Antibody Fv variants against a Nitrospiraceae nucleotidyltransferase domain protein

The target was the polymerase beta nucleotidyltransferase domain-containing protein from Nitrospiraceae.

Target sequence: MGIARMQTNQVVGQNVLSLVEQKVRELARTILASESYVKIFVFGSQATGRSVTRSDIDLGIDVGHPIAPEDLAAIREALDGLPILQRVDVVDFSSVDETFKAVALQKIKNVYERQAA

Starting Fv, numbered sequentially along each chain: VH: EVQLVESGGGLVQPGGSLRLSCAASGFTFSGNEMNWVRQAPGKGLEWVGEILGKYGGGTTHYAESVKGRFTISRDDSKNSLYLQMNSLKTEDTAVYYCARLIPIPGPNESEDAYKSPWGQGTTVTVSS VL: DIVMTQTPLSLSVTPGQPASISCKSSQSLEDYLDDLNLNWVLQKPGQSPQRLIYEASNRDSGVPDRFSGSGSGTDFTLKISRVEAEDVGVYYCMQALPGYTFGQGTKLEIK

Structure prediction before any mutation:
Amino acid sequence: MGIARMQTNQVVGQNVLSLVEQKVRELARTILASESYVKIFVFGSQATGRSVTRSDIDLGIDVGHPIAPEDLAAIREALDGLPILQRVDVVDFSSVDETFKAVALQKIKNVYERQAA
Amino acid sequence: EVQLVESGGGLVQPGGSLRLSCAASGFTFSGNEMNWVRQAPGKGLEWVGEILGKYGGGTTHYAESVKGRFTISRDDSKNSLYLQMNSLKTEDTAVYYCARLIPIPGPNESEDAYKSPWGQGTTVTVSS
Amino acid sequence: DIVMTQTPLSLSVTPGQPASISCKSSQSLEDYLDDLNLNWVLQKPGQSPQRLIYEASNRDSGVPDRFSGSGSGTDFTLKISRVEAEDVGVYYCMQALPGYTFGQGTKLEIK
């Protein structure tokens, strides 16, 4: 699906990212509440590919171990329910290879972090 | 040393075909997107197209002026980039550069992984 | 496509004097990671292009500090604080969002 290019796209994109970040913080406190370590971040599209249109939002989650499939599915469903045009691609960083991690982690924007005291 | 070397340019008639090659060395080729950029005589730089690396699934994108006529491909086992040009027109006359416009370093790579090399170019002349 | 417009298209500068090149894009070059997707490329006479500046303001290795880039959104500037004879050539801005497009180029000459 092509995205129309307008002068206000960056402002709309920032509002979209704010909605995603707000939902992510909510999900970290609910679906991932039992995890003692949680790191959630937006990362660059170099690791997942690039297109000539504006890319989807790539979200990385690291809880120090693979996320339970039902929890990951619930996270994806909640993000798909946001009133936005962009798709949020969720990646479990405990389940990807080290080469992917090294590329993806070069440009990130942290959204949420929780570490045991 | 990070290096790109183009080859395959020459004189061709309108409607003809030509295949350009670019040999890469000094960086992890498979992880990097690669680009073709051309420059018509006396003119500025014009992006021709890209091919993404393995993390982007090797997808291609093209400038509108060449869509349907040009095909970019890569062979990661040979560190090589290719441009197949079909249905050539006189306006395709240019020096063709391969370039790594946006470097994507792999793990444990040196400072060379951040370089943005351009080749020396290969000349394509489309003339009756 | 994102249109990149450079001004001036030609610039003649006395050695030792500053030079400034403007680049405007038809849409914002900021991404959702707050990176500025604007590069500057120099093509010296008889040579292949070479990148000078990436992400609007970062100099590549070996680029003298008299070169500086700035800007945000749709407006970007390349400055040379004291032009030298070796700086002659054509300067291009290039956007690095989906697809890549170049400005028309600015030819820098010594007068």
């Amino acid at each position: 699906m092509g995205i129309a290019r307008m002068q206000t796209n960056q402002v709309v994109g920032q509002n979209v990212l704010s909605l995603v970040e707000q939902k992510v913080r909510e999900l970290a406190r609910t679906i991932l509440a039992s995890e003692s370590y949680v790191k959630i971040f937006v990362f660059g599209s170099q690791a997942t590919g690039r297109s000539v249109t504006r890319s989807d939002i790539d979200l990385g989650i690291d809880v120090g171990h693979p996320i339970a499939p039902e929890d990951l599915a619930a996270i994806r469903e909640a993000l798909d329910g946001l009133p936005i045009l962009q798709r949020v691609d969720v990646v479990d960083f405990s389940s990807v290879d080290e080469t992917f991690k090294a590329v993806a982690l070069q440009k990130i924007k942290n959204v949420y972090e929780r570490q045991a005291a | 040393e990070v290096q790109l070397v183009e080859s395959g340019g020459g004189l061709v008639q309108p409607g003809g075909s030509l295949r350009l090659s670019c040999a890469a060395s000094g960086f992890t080729f498979s992880g990097n997107e690669m680009n073709w950029v051309r420059q018509a005589p006396g003119k500025g730089l014009e992006w021709v197209g890209e091919i993404l690396g393995k993390y982007g699934g090797g997808t291609t994108h093209y400038a509108e002026s060449v869509k349907g006529r040009f095909t970019i491909s890569r062979d990661d086992s040979k560190n090589s980039l290719y441009l197949q040009m079909n249905s050539l027109k006189t306006e395709d006359t240019a020096v063709y550069y391969c370039a790594r416009l946006i470097p994507i370093p792999g793990p444990n790579e040196s400072e060379d992984a951040y370089k943005s090399p351009w080749g020396q170019g290969t000349t394509v002349t489309v003339s009756s | 496509d994102i249109v990149m417009t450079q001004t001036p298209l030609s610039l003649s500068v006395t050695p030792g004097q500053p030079a400034s090149i403007s680049c405007k894009s038809s849409q914002s070059l900021e991404d959702y990671l707050d990176d500025l997707n604007l590069n500057w490329v120099l093509q010296k006479p008889g040579q292949s292009p070479q990148r000078l500046i990436y992400e609007a303001s970062n100099r590549d290795s070996g680029v003298p500090d008299r070169f500086s880039g700035s800007g945000s959104g749709t407006d970007f500037t390349l400055k040379i604080s004291r032009v030298e004879a070796e700086d002659v050539g054509v300067y291009y801005c290039m956007q690095a969002l989906p697809g890549y497009t170049f400005g028309q180029g600015t030819k820098l000459e010594i007068k």

All structures and effects on binding were computed, and none was tested by experiment.

The first design carried VL p.Pro98Glu in CDR-L3, and the predicted consequence was a large gain in binding. The starting Fv could not be placed reliably on the target, whereas VL Glu98 lay against target Ser55 and hydrogen-bonded to it. Either the polar side chain or release from proline's backbone constraint may have helped the loop settle. This design became the parent, the best so far and the basis for further mutations.

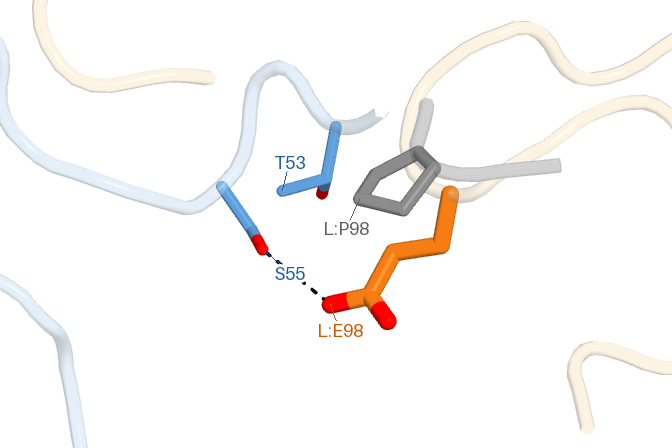
VL p.Pro98Glu near target Thr53 and Ser55, with the old binder laid onto the new pose, the old side chain gray, the new one orange and target residues blue. Each close-up shows one of several predicted models, with close polar atoms joined by dashes; the text counts only contacts that most of the models share.

The variant with VL p.Asp31Arg and p.Asn37Asp was predicted to bind far more weakly than the parent. Both original CDR-L1 residues had grazed target Arg54, and the variant had no reliable pose. Repulsion between two arginines was a plausible cause, although the mutations were not separated.

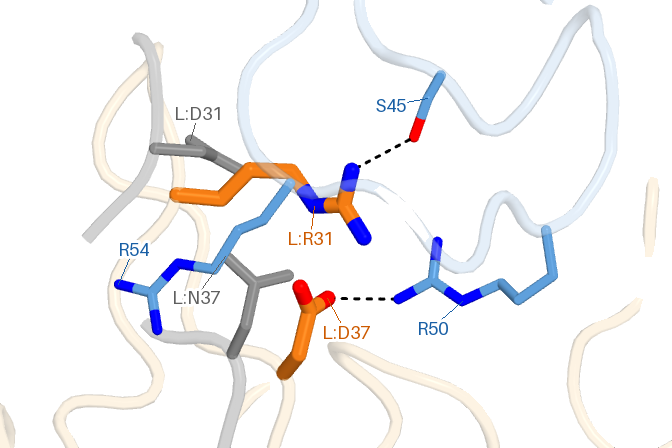
VL p.Asp31Arg and p.Asn37Asp with target Ser45, Arg50 and Arg54.

Variant VH p.Gly106Ile, in CDR-H3, was modelled as a poorer binder and was set aside. Like glycine, isoleucine only brushed target Val103, but the pose shifted. VH Leu52 moved from target Val52 to Arg50, VH Ile104 moved from target Thr48 to Gln46 and Val103, and VH Gly56 lost its backbone hydrogen bond with target Gly49. The added bulk apparently disturbed other contacts while contributing little itself.

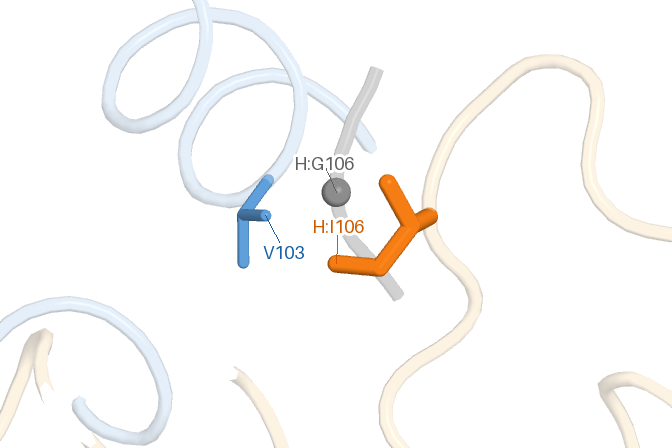
VH p.Gly106Ile beside target Val103.

Combining VH p.Gly106Ile with VL p.Leu97Tyr brought a predicted gain. VL Tyr97 kept leucine's backbone hydrogen bond with target Arg54 and its packing against target Arg54 and Ser55, and added a backbone hydrogen bond to target Thr53. VH Ile106 and Ile104 now rested on target Thr99 and Val103, respectively, while VL Tyr32 and Glu98 left target Ser55. Because VH p.Gly106Ile alone had been unfavorable, the tyrosine probably supplied the benefit, at least in this pairing. Both mutations entered the parent.

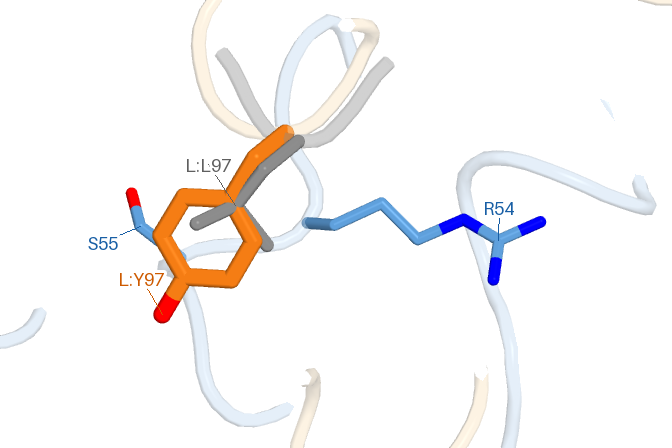
VL p.Leu97Tyr with target Arg54 and Ser55.

The VH p.Pro107Val variant was a far weaker predicted binder than this new parent. The CDR-H3 proline had sat against target Ala102 in a helix, and valine met target Thr99 instead. VL Tyr32 reached target Val16, but VH Leu52 and Tyr55 lost their respective packing against target Val52 and Asp97. Proline's rigidity may have held the loop in a shape suited to the helix.

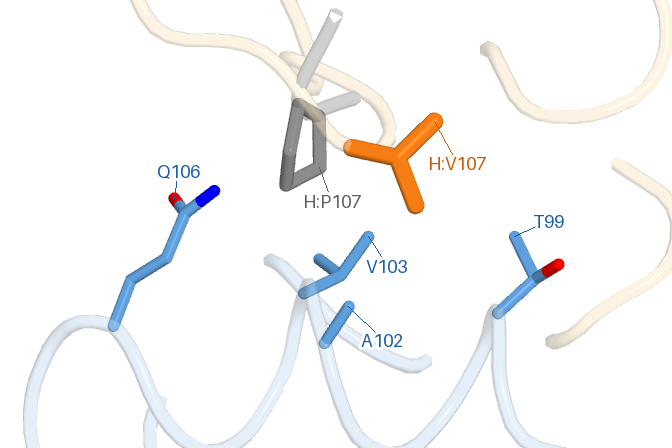
VH p.Pro107Val with target Thr99, Ala102, Val103 and Gln106.

The design with VH p.Ile104Gly and VL p.Asp34Trp behaved in the model as a severely compromised binder, with no dependable pose. In the parent, VH Ile104 had nestled among target Ala47, Thr48 and Val103, and VL Asp34 had formed a salt bridge with target Lys109. Hydrophobic packing and a charge pair were removed together, so either loss could have been responsible.

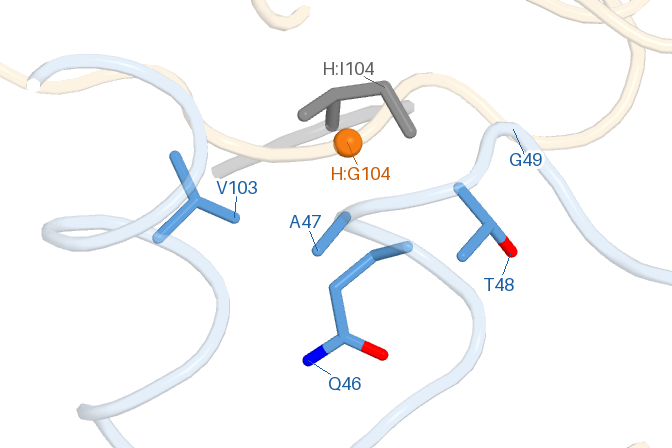
VH p.Ile104Gly with target Gln46, Ala47, Thr48, Gly49 and Val103.

VL p.Gly99Asp, in CDR-L3, made essentially no difference to predicted binding. Both residues only skimmed target Val52, suggesting room for a side chain but little for aspartate to gain. VL Asp35 gained packing against target Lys107 and lost its salt bridge with target Arg54, against which VL Asp31 also stopped packing. The parent kept glycine.

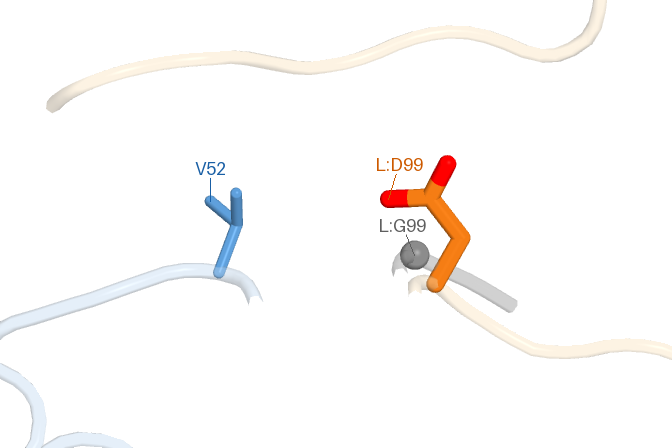
VL p.Gly99Asp beside target Val52.

The variant with VH p.Glu50Arg and VL p.Asp31Asn was computed to bind far more weakly than the parent. In CDR-H2, VH Arg50 traded glutamate's packing against target Val52 for a hydrogen bond to the backbone of target Ser51, and VH Leu52 also left target Val52. VL Asp31 had formed a salt bridge with target Arg54, whereas neutral asparagine made no lasting contact. This suggested that the charge mattered, though the VH mutation could also have caused the loss.

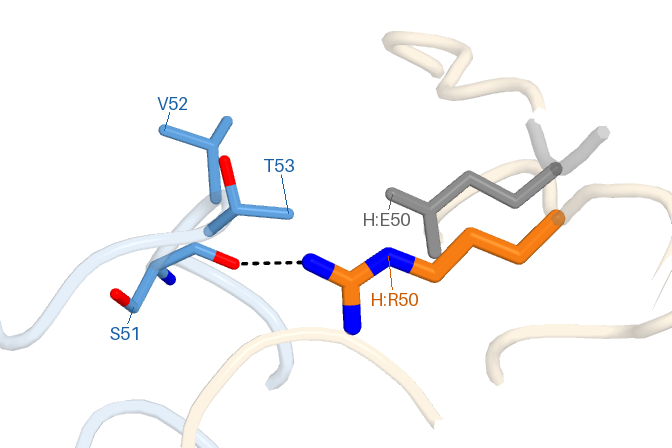
VH p.Glu50Arg with target Ser51, Val52 and Thr53.

The design with VL p.Tyr97Leu and p.Glu98Gln was modelled as a poorer binder. VL Gln98 lay against target Arg54 and hydrogen-bonded to target Ser55, but VL Leu97 lost tyrosine's contacts with target residues 53 to 55 and merely grazed target Arg50. VH contacts with target Thr48, Gly49 and Val52 were also lost. The glutamine's new contacts apparently did not compensate.

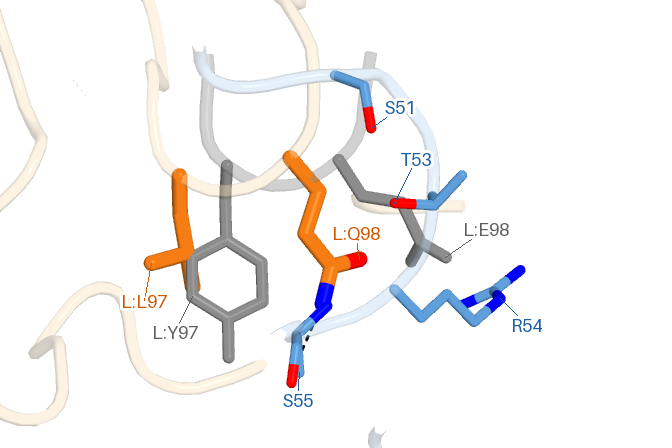
VL p.Tyr97Leu and p.Glu98Gln with target Ser51, Thr53, Arg54 and Ser55.

For VL p.Asn37Tyr with p.Tyr97Leu, the predicted consequence was a loss. VL Tyr37 still lay against target Arg54 but lacked asparagine's hydrogen bond to it. VL Leu97 held on to target Arg54 and Ser55 without the bond to target Thr53. Among other shifts, VH Glu33 gained a salt bridge with target Arg54, while VH Gly56 lost its bond with target Gly49. The missing hydrogen bonds may have outweighed the gains.

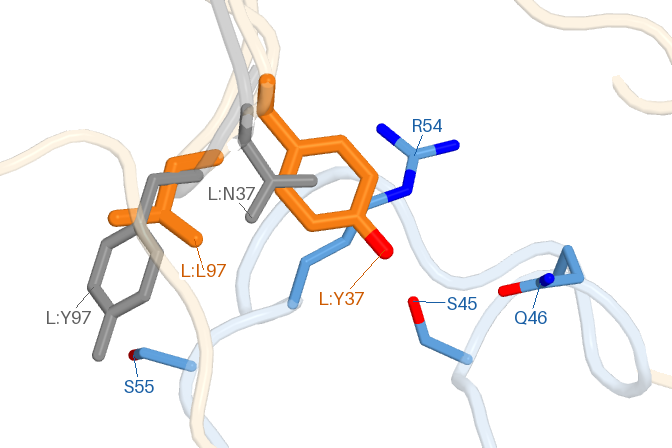
VL p.Asn37Tyr and p.Tyr97Leu with target Ser45, Gln46, Arg54 and Ser55.

The variant with VH p.Glu33Ile and VL p.Asp35Lys was predicted to bind far more weakly than the parent and could not be placed reliably. VH Glu33, in CDR-H1, had made no persistent contact, but VL Asp35 had formed salt bridges with target Arg54 and Lys107. Placing a positive charge by those basic residues seemed the likelier cause, although it was not tested alone.

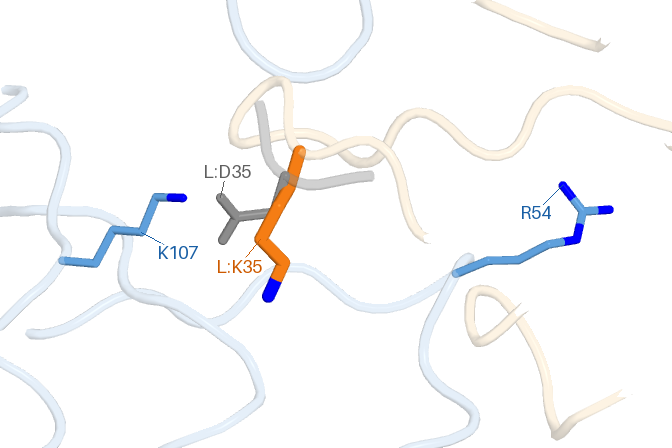
VL p.Asp35Lys with target Arg54 and Lys107.

Variant VL p.Asn37Tyr, on its own, behaved as a compromised binder in the prediction. The hydrogen bond to target Arg54 again disappeared while packing remained. VL Asp35 gained packing against target Lys107, but VH packing against target Ala47, Thr48 and Asp97 was lost. A small amide appeared to suit this site better than a bulky ring.

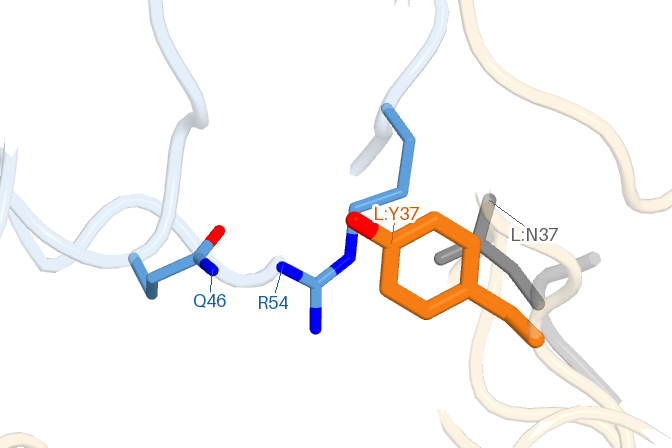
VL p.Asn37Tyr with target Gln46 and Arg54.

Pairing VH p.Gly53His with VL p.Gly99Phe produced a large predicted loss. Where the glycines had made only glancing contact, VH His53 pressed against target Thr48 and VL Phe99 against target Val52. Despite further packing gains, VH Tyr55 lost its hydrogen bond to target Asp97 and its packing against target Phe100, and VH Gly56 lost its bond with target Gly49. One or both larger side chains may have displaced CDR-H2.

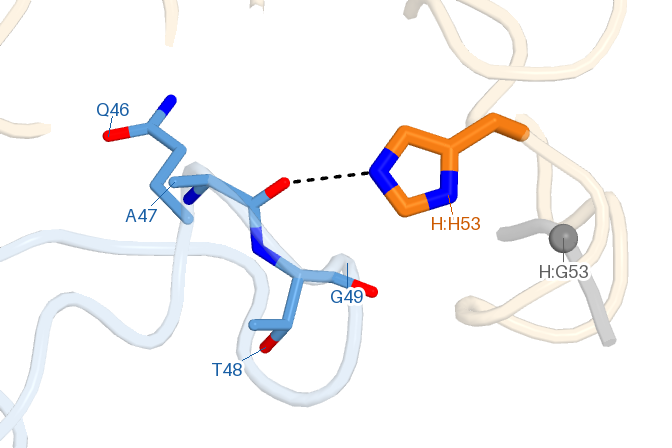
VH p.Gly53His with target Gln46, Ala47, Thr48 and Gly49.

The variant with VH p.Gly31Leu and p.Tyr55Phe was a stronger predicted binder than the parent and replaced it. VH Leu31, in CDR-H1, only brushed target Thr99, as glycine had brushed target Thr48. VH Phe55 gave up tyrosine's hydrogen bond to target Asp97 but packed against target Thr99 as well as Asp97 and Phe100. VL Gly99 gained a backbone hydrogen bond with target Val52, although VH Leu52 left that residue. A more hydrophobic ring may have suited the start of the target helix, but neither mutation was isolated.

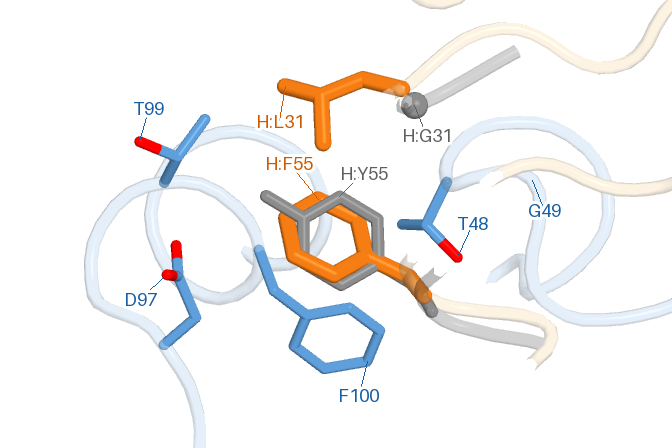
VH p.Gly31Leu and p.Tyr55Phe with target Thr48, Gly49, Asp97, Thr99 and Phe100.

This was the best design overall, with a confidently modelled interface and far better predicted binding than the start. It carried VH p.Gly31Leu, p.Tyr55Phe and p.Gly106Ile, with VL p.Leu97Tyr and p.Pro98Glu.

Final sequence: VH: EVQLVESGGGLVQPGGSLRLSCAASGFTFSLNEMNWVRQAPGKGLEWVGEILGKFGGGTTHYAESVKGRFTISRDDSKNSLYLQMNSLKTEDTAVYYCARLIPIPIPNESEDAYKSPWGQGTTVTVSS VL: DIVMTQTPLSLSVTPGQPASISCKSSQSLEDYLDDLNLNWVLQKPGQSPQRLIYEASNRDSGVPDRFSGSGSGTDFTLKISRVEAEDVGVYYCMQAYEGYTFGQGTKLEIK

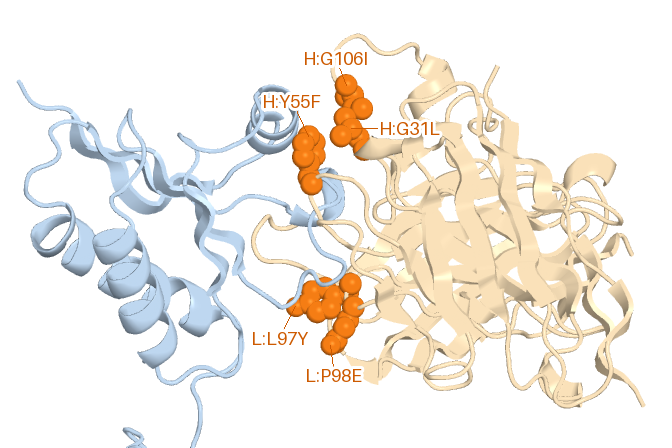
The final complex, with the target pale blue, the binder pale orange and side chains that differ from the start as orange spheres.

Overall, the predictions favored an acidic CDR-L1, with VL Asp31, Asp34 and Asp35 facing target Arg54, Lys107 and Lys109, and a small hydrogen-bonding residue at VL 37. VL Tyr32 and Leu33, never varied, added packing around target Ile57 and Phe43. In CDR-L3, the predictions preferred tyrosine at VL 97, against target Arg54 and Ser55, and glutamate over proline at VL 98. In VH, they favored an aromatic ring at 55 against target Phe100, a hydrophobic side chain at 104 against target Thr48 and Val103, and proline at 107 against target Ala102. They disfavored tyrosine at VL 37 and valine at VH 107. On the evidence of paired mutations only, they also disfavored removing or reversing the CDR-L1 charges, placing arginine at VH 50, and replacing the glycines at VH 53 and VL 99 with bulky rings.